Client: The target is the TnpV protein from Anaerobutyricum: MTLTYTKKEDGLLYPDLELKEAPKGYIGKYGVMRADYLEQHRKSRYTAMMMTGEINQHMIDIQKQAEERMDELMPELMKIAGATEELKAADQMKWVGLVNNCKQQAEEIIKEEIIYS

The starting design is a 93-residue minibinder: SREIARREQRYRVQVMFAVWLKKIAERTGRLAVALGGPAGNALFDRVAKAYMRAIATMQEIIREAQDPGLRRRARRTLRRLKASERRHLESAQ

Folding the sequences together gives this model.
């Protein structure tokens, strides 16, 4: 592939290229956490992805995978912990406590399986 | 709306990463010049493309973001990216 350049009014040569539209998906804490992991532990890969622009789509993909995994894990964890609709009606504060603990457990699984892989 | 909130969050992440991109691009650009030859030229062009993508992204955020603080940060980042891009292009000219 041959990259051509055009001189512009400031006298500098700029590459002639057509830019694809930037990815428009959601990037949340898991996507950012993955990027931080790559920067700390996979620096060459991180540099390459930053330079190609692939880091944005990767963060979107990881965020989606993490959210899907959370949706899979939470019903099972809540059932095991007893965070039922019956408990919610009887003692909402205890129910919230159990759900928060389940979420923390799910997040540790997500970190190991998806973020730090 | 939820869609707008998610877009604004994406913009915030993109502004933050443009700051990192500028740092990486400056170091990679110096490497490209030091390497020279076909490998150096290829890397130089990749850095130039990275600047252009980041600049286009900041321009979109300036046009589309609803948070005035976010637009202000994008404008500042854009100016810094353009200055860094200019230095990169000048290093081969």
């Amino acid at each position: 592939m041959t990259l051509t350049y055009t001189k512009k009014e400031d006298g500098l040569l700029y590459p002639d290229l057509e830019l694809k539209e930037a990815p428009k998906g959601y990037i949340g804490k898991y996507g950012v956490m993955r990027a931080d992991y790559l920067e700390q532990h996979r620096k060459s890969r991180y540099t390459a992805m930053m330079m190609t622009g692939e880091i944005n789509q990767h963060m979107i993909d990881i965020q989606k995978q993490a959210e899907e995994r959370m949706d899979e894990l939470m019903p099972e964890l809540m059932k095991i912990a007893g965070a039922t609709e019956e408990l919610k009606a009887a003692d909402q504060m205890k129910w919230v406590g159990l759900v928060n603990n389940c979420k923390q457990q799910a997040e540790e699984i997500i970190k190991e399986e998806i973020i730090y892989s | 709306s939820r869609e707008i909130a998610r877009r604004e969050q994406r913009y915030r992440v993109q502004v933050m990463f443009a700051v990192w991109l500028k740092k990486i691009a400056e170091r990679t650009g110096r490497l490209a010049v030091a390497l020279g030859g076909p490998a150096g030229n290829a890397l130089f062009d990749r850095v130039a493309k990275a600047y252009m993508r980041a600049i286009a992204t900041m321009q979109e955020i300036i046009r589309e973001a609803q948070d005035p603080g976010l637009r202000r940060r994008a404008r500042r980042t854009l100016r810094r990216l353009k200055a860094s891009e200019r230095r990169h292009l000048e290093s081969a000219q």

Where do they meet?

Consultant: Binder helix 1 lies against target Y26 and I27 and a largely hydrophobic helical surface that includes V32, A35, M50, M51 and M59. Helix 2 spans from target M51 to Y5, P15 and L17, while helix 3 covers the target strand carrying L12 and Y14. The structures are computed, and every judgment of binding comes from them rather than from measurement.

Client: What does R10→L do?

Consultant: In helix 1, R10 rests against target K24 and hydrogen-bonds to its backbone. The replacement is predicted to impair binding severely. No reliable complex emerges, perhaps because leucine offers that loop's backbone no polar partner.

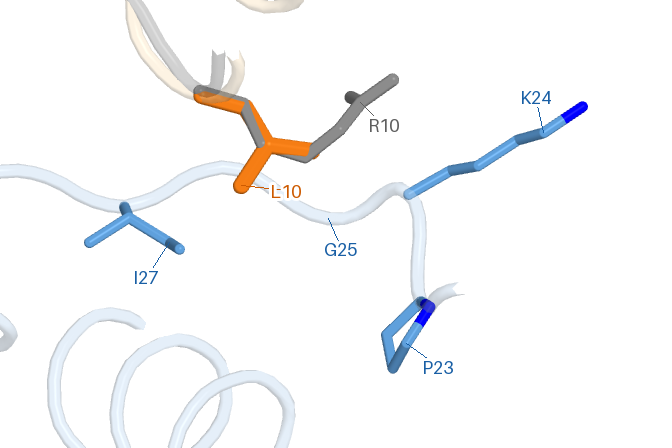
R10→L overlaid on the earlier pose, with the old side chain gray, the new one orange, and target P23, K24, G25 and I27 blue. Here and below, any dashes link polar atoms that lie close in one sampled model; a bond that most other predictions lack is treated as absent in the text.

Client: And R6→K + R10→A?

Consultant: This changes R10 along with R6, which leans on target Y26 from the same helix. Predicted binding is impaired. The mutant's placement is uncertain, and the two effects cannot be separated.

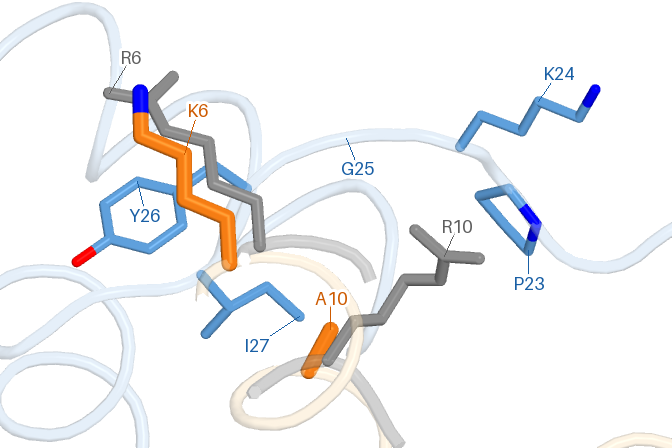
R6→K + R10→A beside the target loop from P23 to I27.

Client: What about R53→L?

Consultant: From helix 2, R53 hydrogen-bonds to the backbone of target M51 and T52. Leucine is expected to impair binding greatly. Without a trustworthy pose, the cause stays open, though a wholly nonpolar group may sit poorly beside that backbone.

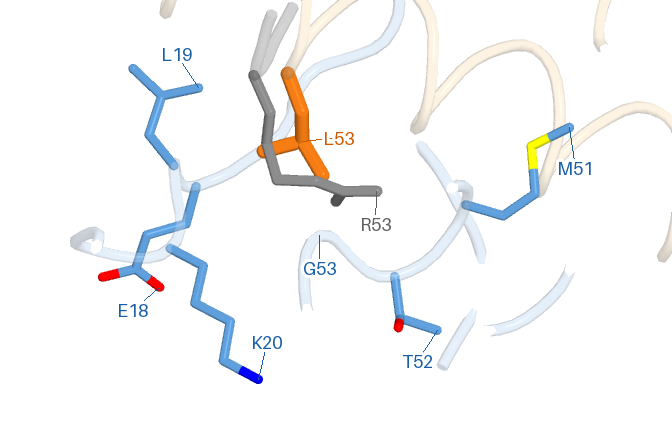
R53→L near target L19, M51, T52 and G53.

Client: How does A25→I + L89→I fare?

Consultant: A25 in helix 1 grazes target M51, and L89 in helix 3 contacts target Y14. The pair is predicted to impair binding sharply, leaving no dependable pose. Isoleucine branches close to the backbone and might disturb either helix.

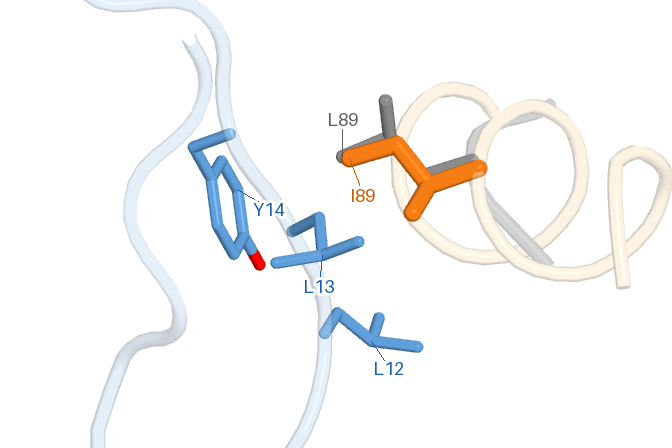
L89→I overlaid on the earlier pose, near target L12, L13 and Y14.

Client: And R6→Q + V13→Y?

Consultant: R6 touches target Y26, while V13, also in helix 1, nestles among target I27, V32 and M59. This mutant is predicted to impair binding. Q6 keeps its contact, but Y13 loses target M59, and binder I24 loses target Y46. The tyrosine may be too large, although it is not tested alone.

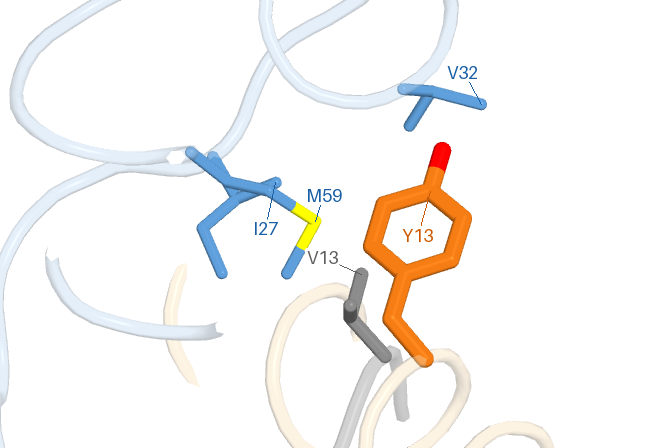
V13→Y among target I27, V32 and M59.

Client: What happens with R46→W + E90→I?

Consultant: R46 in helix 2 lies against target M51, and E90 in helix 3 against target L12. Modelled binding is badly impaired, with no clear arrangement to interpret. Trading charged side chains for hydrophobic ones may unsettle the binder's surface, but neither replacement can be singled out.

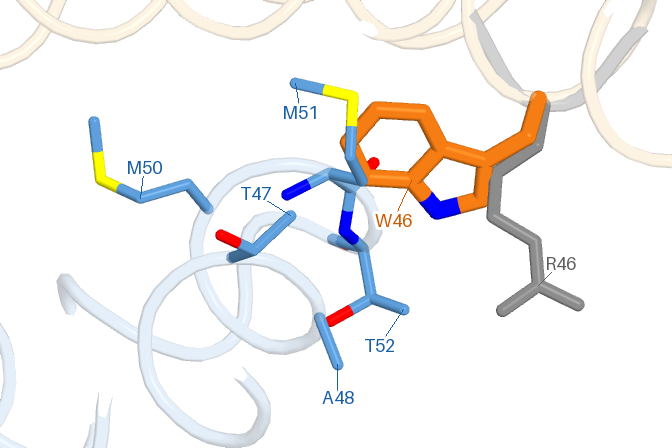
R46→W overlaid on the earlier pose, near target T47, M50, M51 and T52.

Client: And T28→Q?

Consultant: T28 in helix 1 only brushes target T47 and M51. Glutamine is predicted to improve binding greatly, and this mutant becomes the baseline. Q28 settles against both residues, probably because its longer side chain spans the gap. Elsewhere, binder V47 meets target M51, and binder E60 forms a salt bridge with target K24.

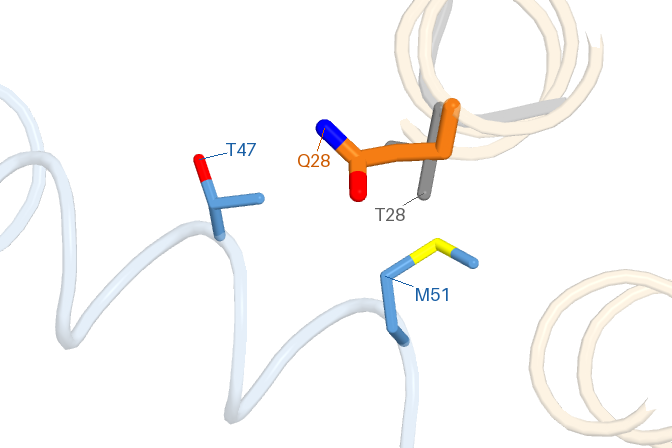
T28→Q beside target T47 and M51.

Client: What does R10→K do on that baseline?

Consultant: Here R10 touches target K24 and hydrogen-bonds to the backbone of target G25. Lysine is predicted to impair binding severely. It bonds instead to the backbone of target P23 and touches I27, while binder E60 loses its salt bridge. Positive charge alone seems insufficient, so arginine's reach and hydrogen-bond geometry may matter.

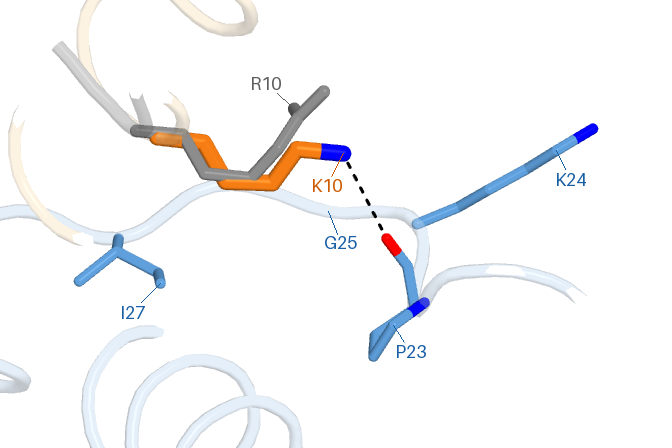
R10→K beside target P23, K24, G25 and I27.

Client: How about E85→K?

Consultant: E85 in helix 3 rests on target Y14. The charge reversal is expected to impair binding heavily. No convincing pose results, so contacts cannot explain it, though extra positive charge may be unwelcome in this arginine-rich helix.

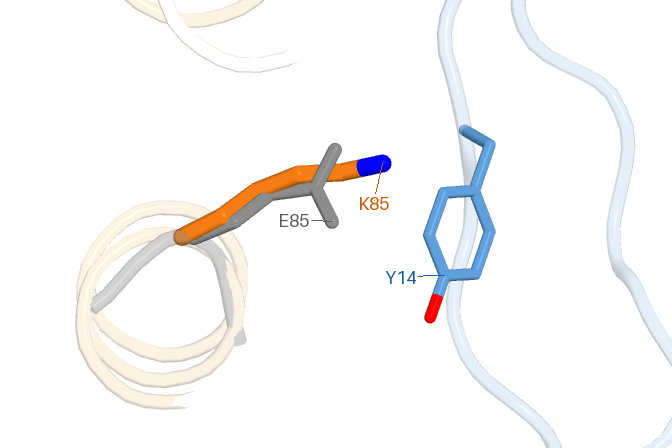
E85→K overlaid on the earlier pose, beside target Y14.

Client: And R10→Q?

Consultant: Again the arginine starts out against target K24 and G25. The prediction is that glutamine impairs binding. It keeps the K24 contact and hydrogen-bonds to the target backbone at P23 and G25, but binder F17 and D45 lose their packing against target Y46 and Y5, respectively. Holding the loop with a shorter side chain may shift the rest of the interface.

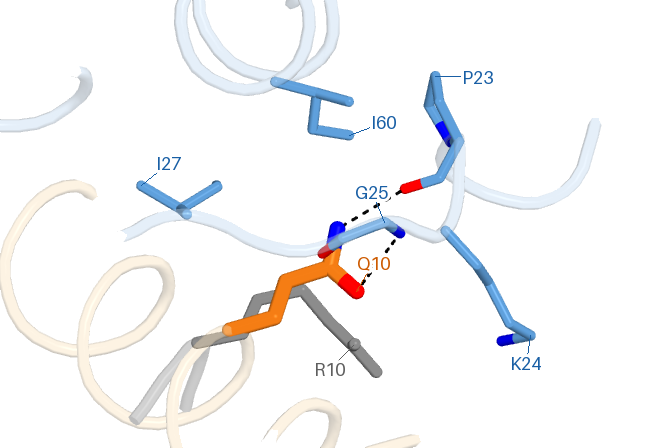
R10→Q near target P23, K24, G25 and I27.

Client: What about F17→G + A25→L?

Consultant: Both lie in helix 1, with F17 among target A35, Y46, M50 and M59, and A25 at the edge of target M51. Together the replacements are predicted to impair binding drastically, and the binder cannot be placed reliably. Glycine probably leaves a cavity and loosens the helix, though leucine may contribute too.

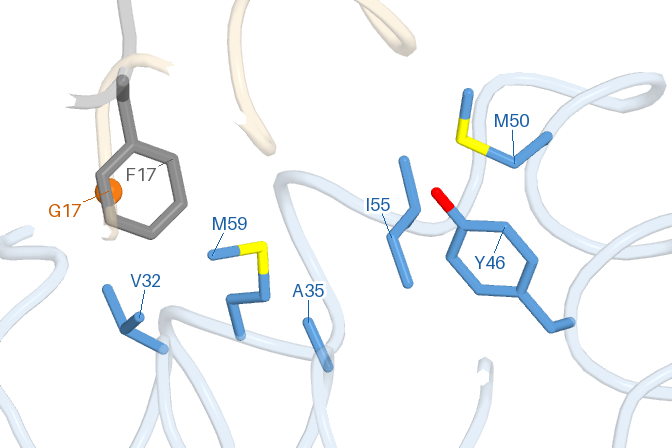
F17→G among target V32, A35, Y46, M50 and M59.

Client: How does W20→R + T57→M fare?

Consultant: W20 in helix 1 skims target M50, and T57 in helix 2 has no consistent target partner. The pair is predicted to improve binding, so both join Q28 in the baseline. R20 forms salt bridges with target D36 and E39, and M57 reaches target A22. Binder Q9 gains target Y26, and binder M16 and F17 gain target V32, though F17 loses target Y46. Matching the acidic patch is a plausible reason, but neither replacement is isolated.

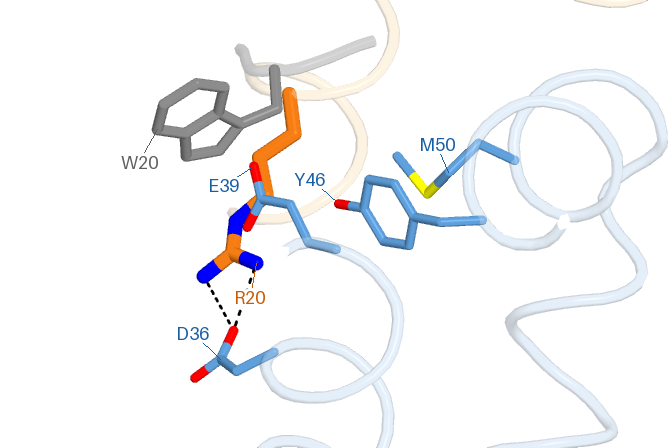
W20→R near target D36, E39, Y46 and M50.

Client: And F17→M + L21→K?

Consultant: F17 now contacts target V32, A35, M50 and M59, while L21, a turn along, covers target M50 and M51. Computed binding is strongly impaired, and no credible pose remains. Losing the ring, putting charge against the methionines, or both could be responsible.

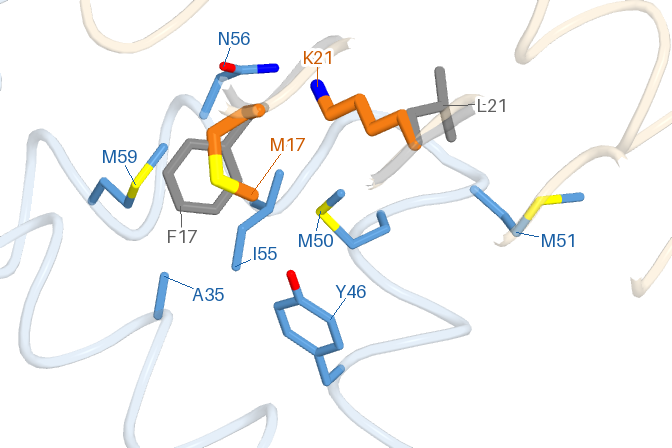
F17→M + L21→K overlaid on the earlier pose, near target A35, M50, M51 and M59.

Client: What does M52→L do?

Consultant: M52 in helix 2 lies across target P15, L17 and L19. Predicted binding is essentially unchanged, and the baseline keeps methionine. Leucine holds target P15 and L17 but misses L19, suggesting that a shorter hydrophobic side chain suffices.

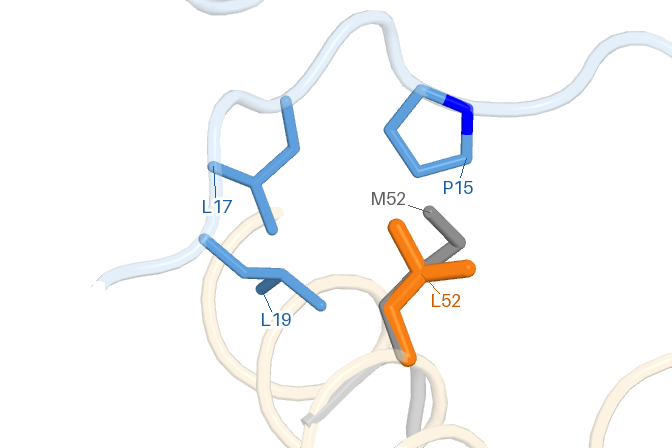
M52→L beside target P15, L17 and L19.

Client: How about E85→Y?

Consultant: The glutamate still sits against target Y14. Tyrosine is predicted to improve binding and enters the baseline. It keeps that contact and hydrogen-bonds to the backbone of target L13, so a ring with a polar tip likely suits this strand. Binder A48, K49 and M52 gain target Y5, L19 and Y14, respectively, while binder L21, K49 and M57 lose target M51, L3 and A22.

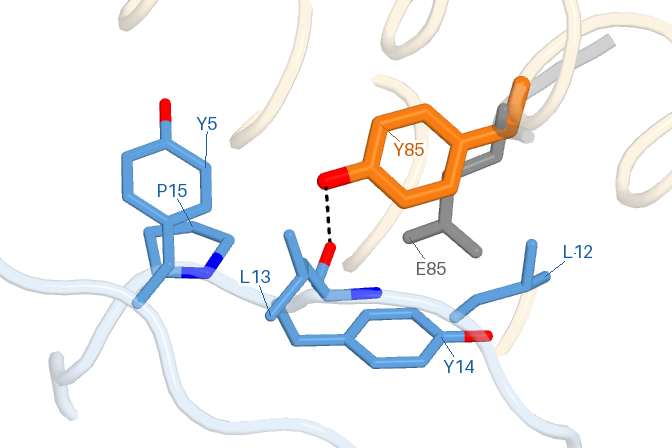
E85→Y near target Y5, L12, L13, Y14 and P15.

Client: And R6→E?

Consultant: R6 leans on target Y26. Reversing its charge leaves expected binding about level, so arginine stays. E6 touches the same ring, suggesting that charge matters little here. Binder R10 gives up its hydrogen bond to target K24 and gains contact with target I27, so that particular bond appears dispensable.

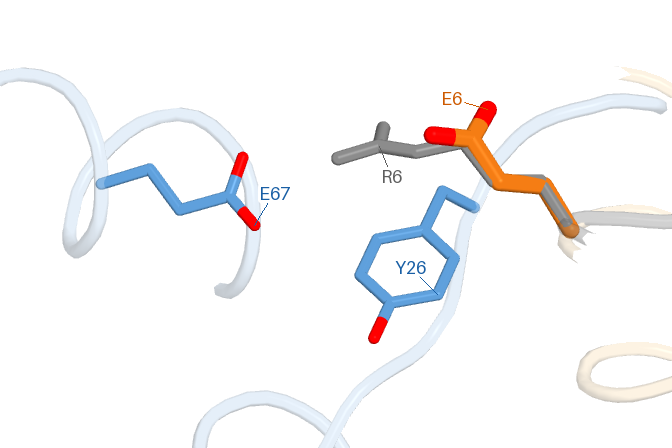
R6→E with target Y26 and E67.

Client: What about R53→T?

Consultant: R53 hydrogen-bonds to the backbone of target M51 and T52 and lies against T52 and G53. Threonine is predicted to make little difference to binding, and the baseline stands. T53 merely grazes target L19, while binder L21 regains target M51 and binder K49 loses L19. The arginine's hydrogen bonds thus look optional here. Leucine's poor showing may reflect its own chemistry or the different baseline.

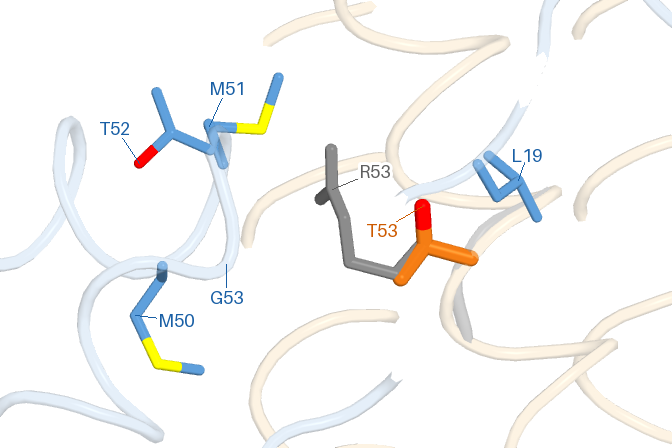
R53→T near target L19, M50, M51, T52 and G53.

Client: Which design ranks highest overall?

Consultant: The mutant with W20→R + T28→Q + T57→M + E85→Y, which is predicted to improve binding greatly over the start and has a confidently modelled interface. Its sequence is: SREIARREQRYRVQVMFAVRLKKIAERQGRLAVALGGPAGNALFDRVAKAYMRAIAMMQEIIREAQDPGLRRRARRTLRRLKASYRRHLESAQ

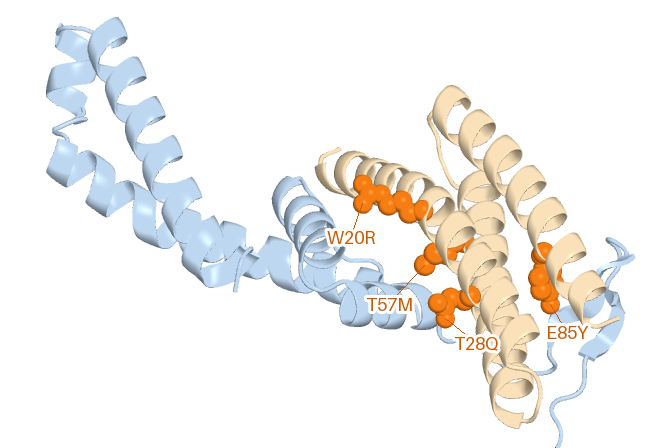
The whole final complex, with the target pale blue, the binder pale orange, and side chains that differ from the start as orange spheres.

Client: So what does this target want from a binder?

Consultant: The predictions favor a hydrophobic face on helix 1, with compact V13, aromatic F17 and aliphatic L21 and I24 covering the target's methionine-rich surface. Around it they favor long polar side chains: R10 at the target's K24 loop, Q28 reaching target T47 and M51, and R20 facing target D36 and E39, although R20 is supported only together with M57. Helix 2 supplies hydrophobic packing through methionine or leucine at 52, and helix 3 does best with Y85 against target L13 and Y14. Binder positions 6 and 53 have some latitude, accepting glutamate and threonine, respectively.

The predictions argue against replacing binder R10, even with lysine, and against lysine at 85 or leucine at 53. Less certainly, since the evidence comes from paired replacements, they disfavor bulk at 13, loss of the ring at 17, charge at 21, larger side chains at 25, isoleucine at 89, and hydrophobic replacements at 46 and 90.